# Editing a minibinder against a helix-turn-helix transcriptional regulator

The site on this helix-turn-helix transcriptional regulator from Pseudomonadota posed a problem of mixed chemistry. Its helices presented aromatic and aliphatic side chains among charged ones, its strands offered a tryptophan, a histidine and polar backbone groups, and an adjoining loop was rich in arginine and proline. An 88-residue helical minibinder had to cover nonpolar surface while leaving the polar groups with suitable partners.

Target sequence: MRTRAPSAATVKLLAALLQQPQAYRYGYELMKTTGLESGTLYPILARLLERNFLQAEWRPAREEGRPPRHAYRLTNTGAAYAAEHAAPKSRARPTKQKTRPA

Starting binder sequence: GEKFFSGEYKLSDKNKDILYRFAEEVHEYVKNGLFKNFDREDLKDLLGETGFVIYLLERYVDKDSEEYKKYMEYAEKMRDVVKKLLNQ

Predicted starting complex, target first:
């Protein structure tokens, strides 16, 4: 029962990434979008990278005055995981949940 | 439930390589003084990224390896430089 569902913080991150799954996002942008602080965000990124749900790219400076940084996006496997857990669409077992209100 | 104690969480070789390339680039920036034109938002972003690299090195890279020693030193120097610039 436990460990099947990701944490609320992880769901927030996956939902943010799923809004534009083909776009690479920087960690600072993800902190702003999700409201997660670095102490919460980066451990989640690390775990998603380890599970190959996320891929990172190193982006060297493009112009003077811009630092290099990592950019992150969902892998195909990660996008499927995010769709299952961060977007309410299920096709496996439609039961279980009582309906919500009106 | 023992993902915290098992080796279930492991950084792939590809992702380690990406971290190492970041550390190499920031080392060049420190050596060449290339941070002088960064604005404060860039510095805050870089501080976050550098902390992230340190976090991953400490948790997923063998502390006895040459890669750990080298890239931890690079990342720590970057962190110190960025903190100093942000405190100005």
């Amino acid at each position: 029962m436990r460990t099947r569902a990701p944490s609320a913080a992880t769901v927030k991150l996956l939902a943010a990434l799923l809004q534009q799954p083909q776009a690479y996002r920087y960690g600072y942008e993800l902190m702003k979008t999700t409201g997660l602080e670095s102490g919460t965000l980066y451990p989640i990124l690390a775990r998603l990278l380890e599970r190959n749900f996320l891929q990172a790219e190193w982006r060297p400076a493009r112009e003077e005055g811009r630092p290099p940084r990592h950019a992150y996006r969902l892998t195909n496997t990660g996008a499927a995981y995010a769709a299952e857990h961060a977007a309410p669409k299920s096709r496996a077992r439609p039961t279980k949940q009582k309906t919500r209100p009106a | 439930g023992e993902k915290f104690f098992s080796g279930e969480y492991k950084l792939s070789d590809k992702n380690k390589d990406i971290l190492y390339r970041f550390a190499e680039e920031v080392h060049e920036y420190v050596k060449n003084g290339l941070f002088k034109n960064f604005d404060r938002e860039d510095l805050k972003d870089l501080l976050g990224e550098t902390g992230f690299v340190i976090y991953l090195l400490e948790r997923y890279v063998d502390k006895d390896s040459e890669e750990y020693k080298k890239y931890m030193e690079y990342a720590e120097k970057m962190r110190d430089v960025v903190k100093k610039l942000l405190n100005q």

All structures and changes in binding were computed, not measured in the laboratory. Each design was made by editing the best design so far, and its edits were carried forward only if the prediction improved.

## The strand face and its flanking residues

The binder with Phe22Gln and Asp45Tyr was predicted to be a weaker hit than the starting design. In binder helix 1, Phe22 had rested against target Trp58, Pro68 and His70. In helix 2, Asp45 had contacted target Tyr28 and formed a salt bridge with Arg69. The edited binder could not be placed reliably. Losing an aromatic surface or a complementary charge could each have been responsible, and both edits were discarded.

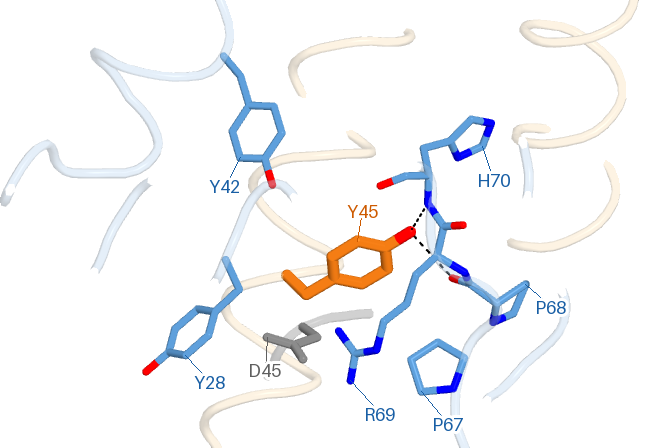
Asp45Tyr is shown with the old side chain in gray, the new one in orange and target residues, including Tyr28 and Arg69, in blue. These views use one predicted model apiece and draw its polar contacts as dashes; the discussion ignores those that don't recur across predictions.

With Tyr9Thr and Tyr29Phe, binding to the target was expected to be essentially untouched. Binder Tyr9, in a loop, had lain against target Glu50, and binder Tyr29, in helix 1, against target Pro68. Neither replacement held a steady contact, suggesting that these interactions contributed little at this stage.

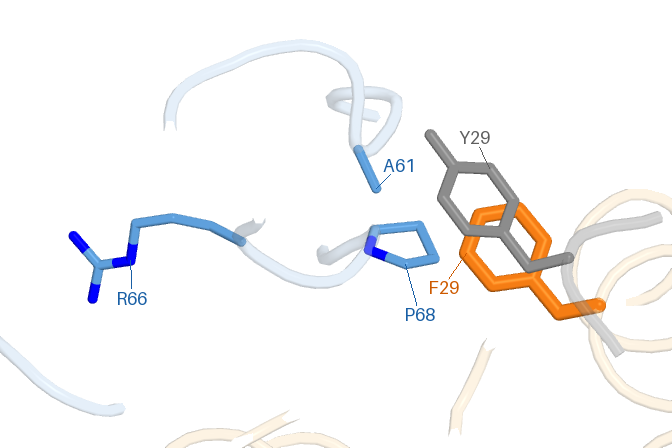
Tyr29Phe is shown with target Ala61, Arg66 and Pro68.

Within binder helix 1, the Asn15Tyr edit did not appreciably alter predicted affinity. Asparagine had only grazed target Leu49 and Ala56, whereas the larger tyrosine settled against Leu49. Binder Arg21 meanwhile lost contact with target Trp58, which may have offset the gain.

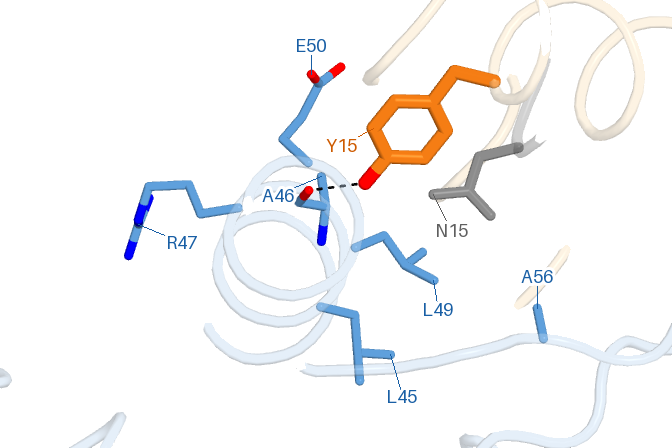
Asn15Tyr is shown among target residues including Leu49 and Ala56.

The binder with Ile18Ser matched the best design so far in predicted binding. This helix 1 position gave up nonpolar contact with target Trp58. Serine instead hydrogen-bonded to the Trp58 backbone, and its own backbone bonded to target His70, apparently an even exchange.

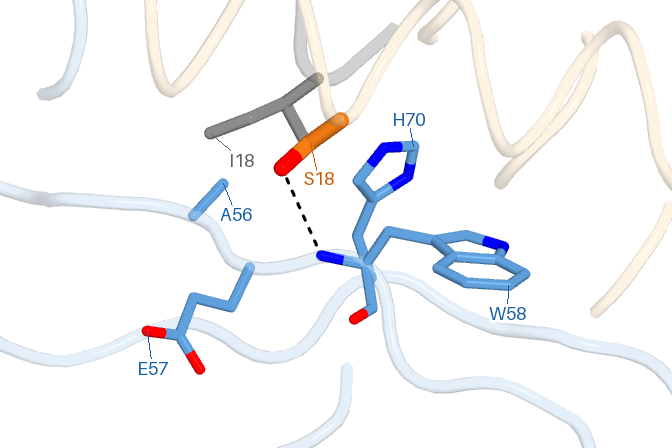
Ile18Ser is shown with target Ala56, Glu57, Trp58 and His70.

The design with Phe38Leu and Glu41Ser was modelled as a comparable hit to the best design so far. Binder Phe38, in a loop, had spanned target Gly65, Arg66 and Pro67, while leucine reached only Pro67. In helix 2, binder Glu41 had brushed target Tyr28 and Lys32, and serine stayed marginally near Tyr28. The reduced coverage carried no evident cost.

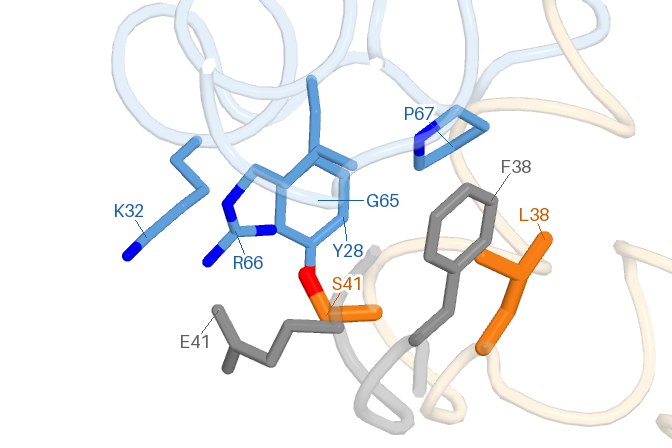
Phe38Leu and Glu41Ser are shown with target Tyr28, Lys32, Gly65, Arg66 and Pro67.

With Leu11Val, binding was predicted to stay about the same. Neither side chain at this binder loop position engaged the target consistently, so shortening it probably removed little.

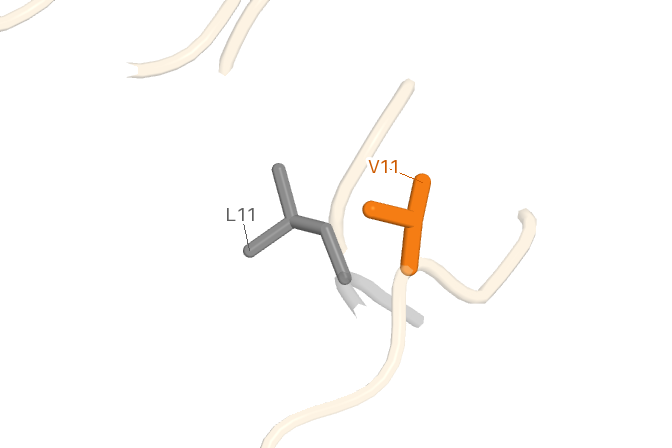
Leu11Val is shown with the old binder laid onto the new pose and no target residue near enough to draw.

The Arg21Val edit left the binder's computed affinity largely unchanged. Arginine had reached from helix 1 to target Trp58, but the short valine found no steady partner. Elsewhere, binder Phe4 gained contact with target Ala56 and binder Asp42 lost contact with target Pro67, suggesting a rearrangement without net benefit.

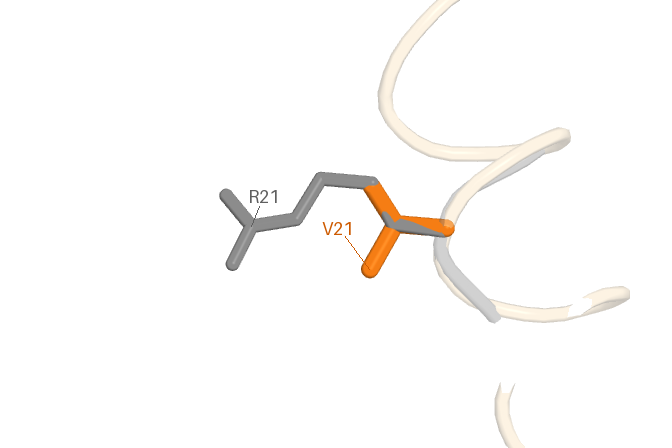
Arg21Val is shown with the old binder overlaid on the new pose and no target residue within drawing range.

The binder with Ile18Val and Glu25Asp was predicted to match the best design so far. Both edits shortened helix 1 side chains that had met target Trp58, with Glu25 also touching target Pro68. No dependable pose emerged, so contacts could not explain the tie. The starting design remained the best so far.

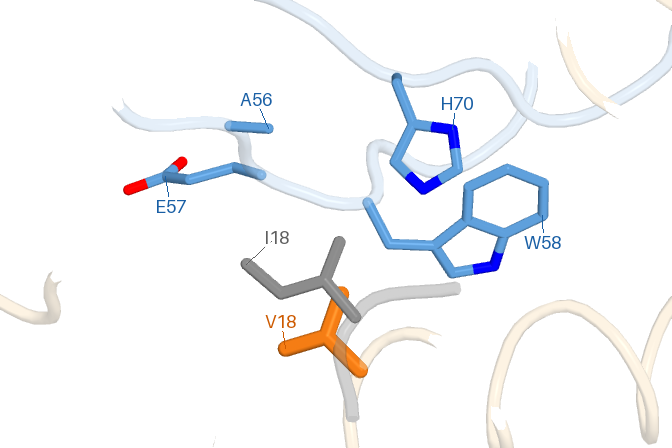
Ile18Val is shown with target Ala56, Glu57, Trp58 and His70.

## The surfaces around target Glu50 and His70

The binder with Tyr9Thr alone was a comparable predicted hit to the starting design. The edit removed the loop's aromatic ring from beside target Glu50. Although the new placement was uncertain, the outcome agreed with the earlier design containing this edit.

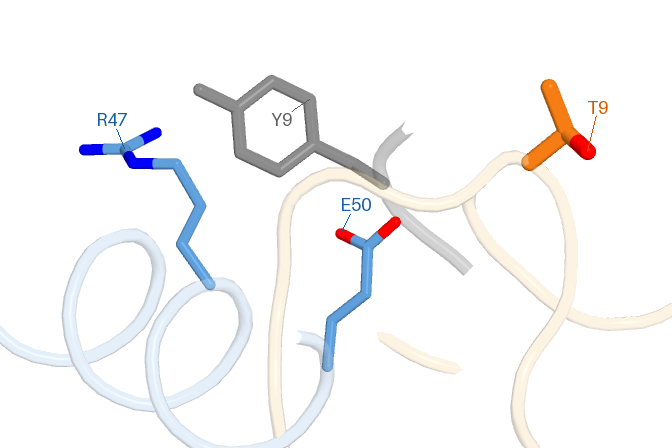
Tyr9Thr is laid onto the earlier design's pose beside target Arg47 and Glu50.

With Leu56Trp and Tyr60Phe, binding was expected to change little. In binder helix 2, Leu56 had only skimmed target Ala46, as Tyr60 had target Glu50. Adding bulk at one position and removing a hydroxyl at the other gave no apparent advantage, and the pose was too uncertain to show why.

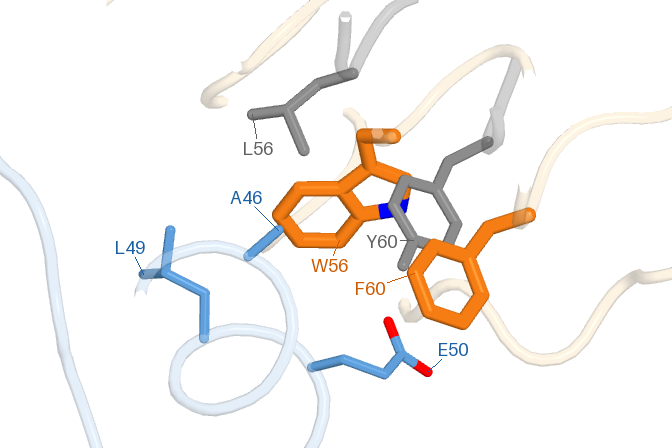
Leu56Trp and Tyr60Phe are shown with target Ala46, Leu49 and Glu50.

Within binder helix 2, the Glu49Ser edit did not noticeably alter predicted affinity. Glutamate had lain against target Arg69 and His70 and hydrogen-bonded to Tyr72 and to the side chain and backbone of His70. Serine's contacts could not be established. Because so short a residue could hardly reproduce that network, the glutamate may have offered little net benefit.

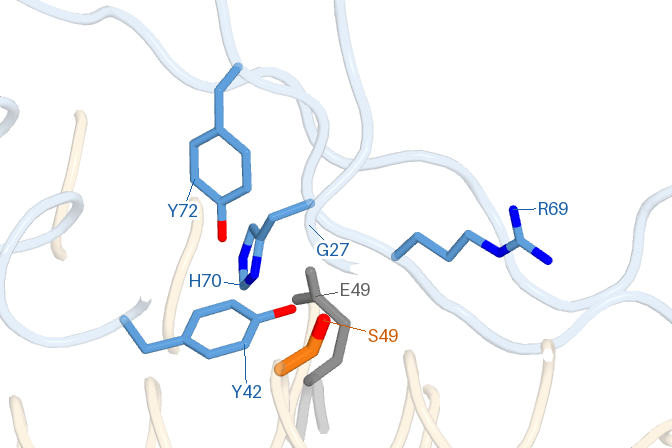
Glu49Ser is shown among target residues including Arg69, His70 and Tyr72.

The binder with Lys3Thr and Tyr9Arg equalled the best design so far in modelled binding. Binder loop position 3 had no lasting contact before or after. Binder Arg9 made only glancing contact with target Glu50, where tyrosine had rested, so the opposite charges yielded no salt bridge. No edit had yet been retained.

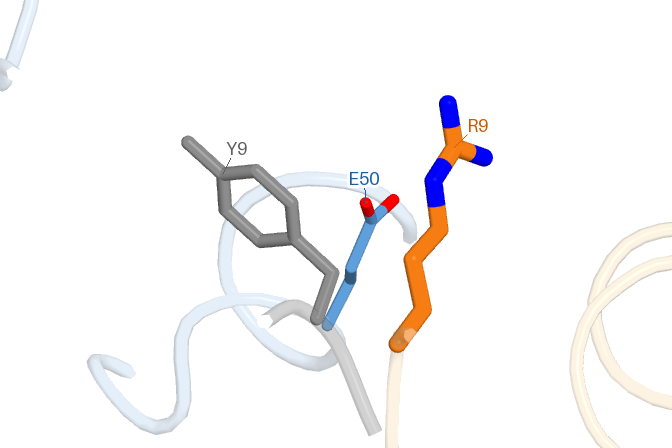
Tyr9Arg is shown beside target Glu50, with the old binder laid onto the new pose.

The binder with Ile18Ala and Glu49Asp was predicted to be a far stronger hit than the best design so far. Binder Ala18 sat against target strand residues Ala56 and Glu57, whereas isoleucine had met Trp58. Binder Asp49 kept contact with target His70 but lacked glutamate's hydrogen bonds and Arg69 contact. Elsewhere, binder Leu11 reached target Leu49, and binder Asn15 hydrogen-bonded to the backbone of target Leu54 and Ala56.

The shorter side chains plausibly let the binder seat more closely along the strands. Yet serine at either position had not helped, nor had valine at position 18 alongside Glu25Asp, so size alone was an incomplete explanation. Neither edit was tested separately, and both were carried forward.

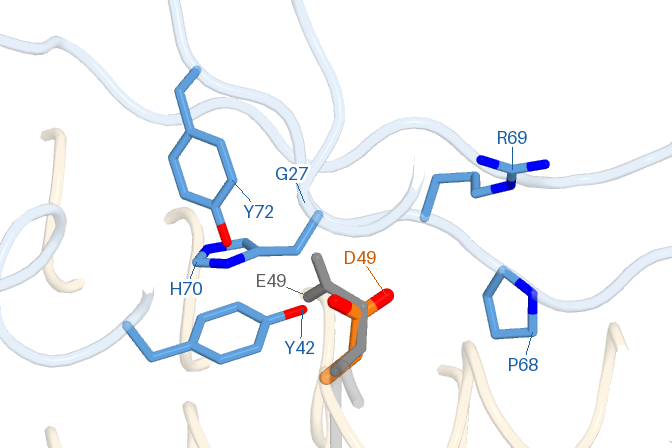
Glu49Asp is shown among target residues including Tyr42, Arg69, His70 and Tyr72.

## The binder's first loop and supporting helices

With Leu11Trp and Arg21Val, binding was predicted to be severely compromised. Binder Leu11 had contacted target Leu49, and binder Arg21 target Trp58, but the edited binder had no reliable placement. Tryptophan may have been too bulky for the newly engaged loop. However, Arg21Val had been tolerated only in the starting design and could also have contributed here. Both edits were dropped.

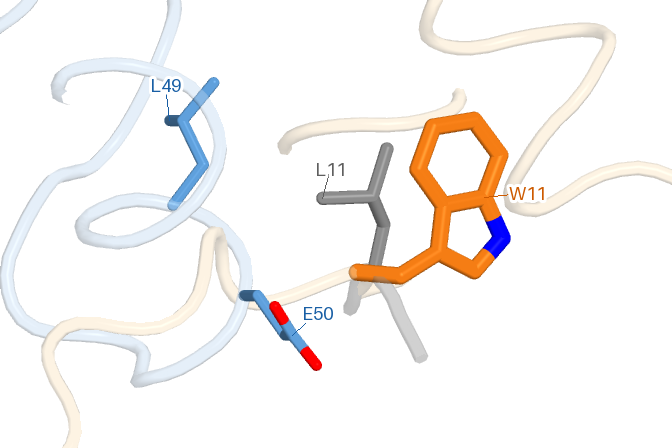
Leu11Trp is laid onto the earlier design's pose beside target Leu49 and Glu50.

Within binder helix 3, the Asp80Asn and Val81Ile edits increased predicted affinity. Neither position had a steady target contact before or after, yet the interface shifted. Binder Asp49 gained a salt bridge with target Arg69, and the backbone of binder Gly48 hydrogen-bonded to target Tyr42. Binder Asp45 moved its packing from target Tyr28 to Arg69, while binder Asn15 lost its bond to target Leu54.

Removing a charge and enlarging a nonpolar side chain may have adjusted how the binder's helices fitted together, although the contacts did not establish this. The edits were kept as a pair.

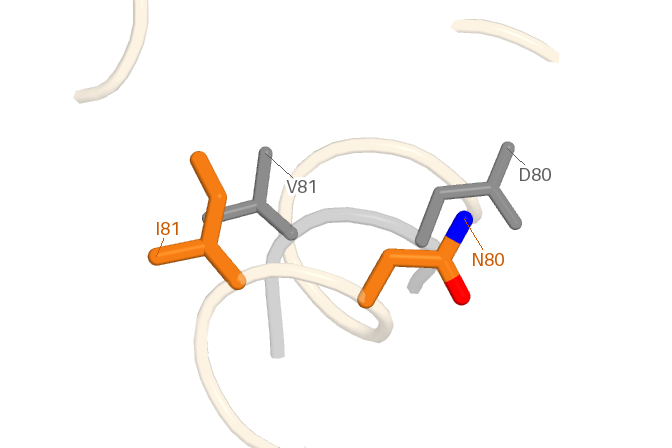
Asp80Asn and Val81Ile are shown with no target residue close enough to draw.

The binder with Leu19Tyr and Glu41Ala was predicted to underperform the best design so far by a wide margin. Leu19 in binder helix 1 had lightly touched target His70, and Glu41 in helix 2 had grazed target Tyr28. Such slight contacts did not explain the decline, and no trustworthy pose remained. Tyrosine may have disturbed packing beneath the interface, but its effect could not be separated from the loss of the acid. Neither edit was kept.

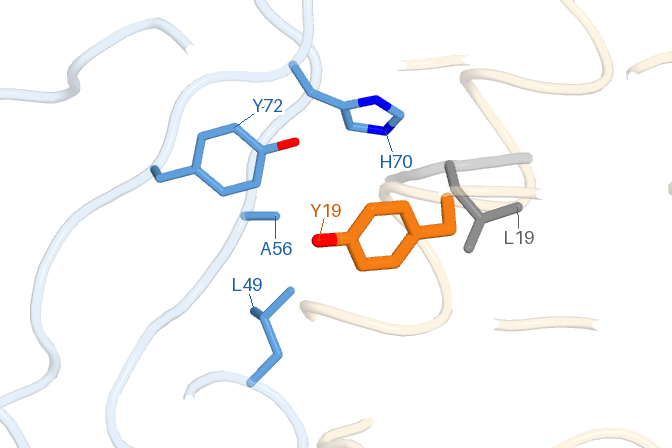
Leu19Tyr is shown with target Leu49, Ala56, His70 and Tyr72.

## The target helices around Tyr42

The binder with Gly48Phe was predicted to be a stronger hit than the best design so far. Glycine in binder helix 2 had offered only a backbone hydrogen bond to target Tyr42. Phenylalanine preserved it and nestled among target Gly27, Tyr28, Met31, Ser38, Leu41, Tyr42 and Leu45. The ring probably filled a largely nonpolar hollow, and replacing flexible glycine may also have steadied the helix.

The gain came despite the loss of the hydrogen bond from binder Lys14 to target Gln55, the salt bridge from binder Asp49 to target Arg69, and the contact of binder Val53 with target His70. The edit was carried forward.

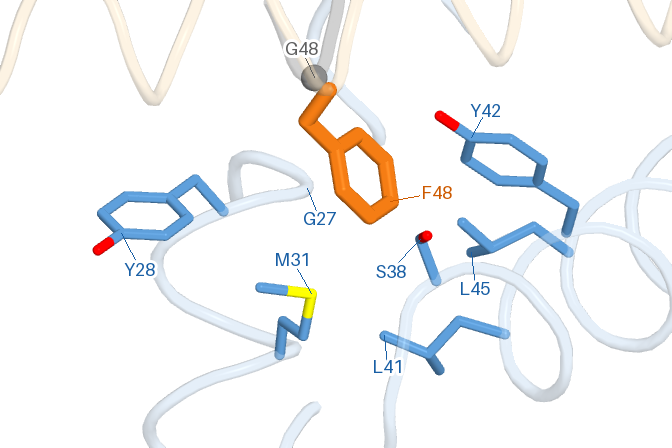
Gly48Phe is shown with target Gly27, Tyr28, Met31, Ser38, Leu41, Tyr42 and Leu45.

## The target's arginine and proline loop

With Tyr29Thr and Asp64Lys, binding was expected to remain about the same. Tyr29 in binder helix 1 had covered target Arg66, Pro67 and Pro68 and hydrogen-bonded to the Arg66 backbone. Threonine scarcely reached Pro68, and binder loop position 64 had no steady partner with either charge. The tyrosine's contacts thus appeared dispensable, but the edits were not retained.

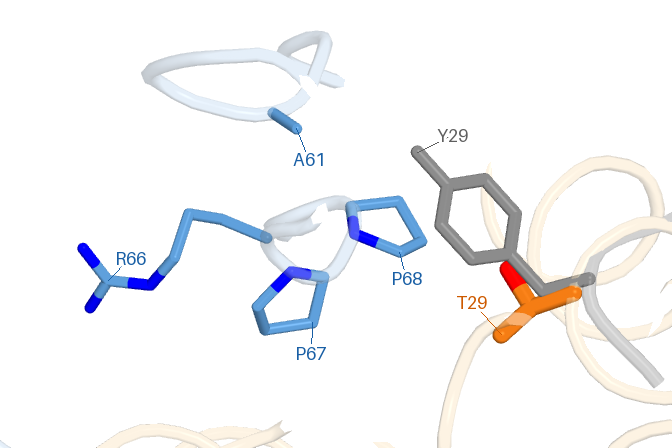
Tyr29Thr is shown with target Ala61, Arg66, Pro67 and Pro68.

The Gly1Gln and Leu46Ser edits did not materially alter the binder's computed affinity. Its first residue remained disengaged, while Ser46 in helix 2 kept only a trace of leucine's contact with target Pro67. Binder Glu41 and Asp45 both gained contact with target Tyr28, possibly compensating. These edits were also set aside.

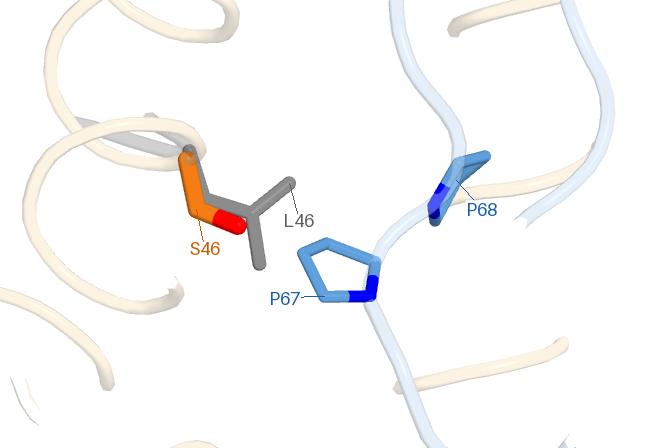
Leu46Ser is shown with target Pro67 and Pro68.

## The interface as a whole

The best design overall carried Ile18Ala, Gly48Phe, Glu49Asp, Asp80Asn and Val81Ile. It was predicted to bind far better than the start, and its interface was modelled with confidence.

Final binder sequence: GEKFFSGEYKLSDKNKDALYRFAEEVHEYVKNGLFKNFDREDLKDLLFDTGFVIYLLERYVDKDSEEYKKYMEYAEKMRNIVKKLLNQ

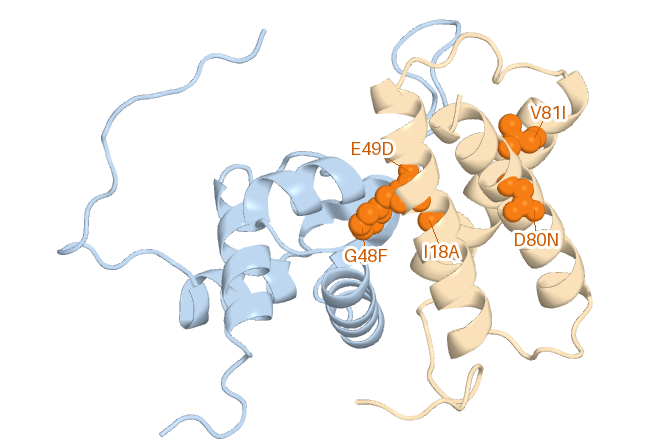
The whole final complex is shown with the target in pale blue, the binder in pale orange and the side chains that differ from the start as orange spheres.

The predictions favored aromatic side chains on binder helix 2 facing the target's helices. Phe48 occupied the hollow beside target Tyr42 and was the only edit to give a gain on its own. Binder Phe52 and Tyr55 extended that surface over target Tyr42 and Ala46, although neither was varied.

Along the target's strands, the predictions favored a small residue at binder position 18 together with a short acid at 49. In the final model, binder Asn15 and Asp49 hydrogen-bonded to the target backbone, Leu11 met target Leu49, and Phe22 covered target Pro68, Arg69 and His70. The binder's acids Glu41, Asp42 and Asp45 paired with target Lys32, Arg66 and Arg69, respectively. Away from the interface, binder Asn80 and Ile81 were favored together.

The combinations to avoid, by prediction, were Phe22Gln with Asp45Tyr and especially Leu11Trp with Arg21Val or Leu19Tyr with Glu41Ala. Each introduced a large aromatic residue while removing a charged one. Binder positions 9, 29, 38 and 46 tolerated the replacements tried, without gain. Overall, the predictions favored aromatic bulk where the target left room, compact side chains at positions 18 and 49, and acids opposite the target's basic residues.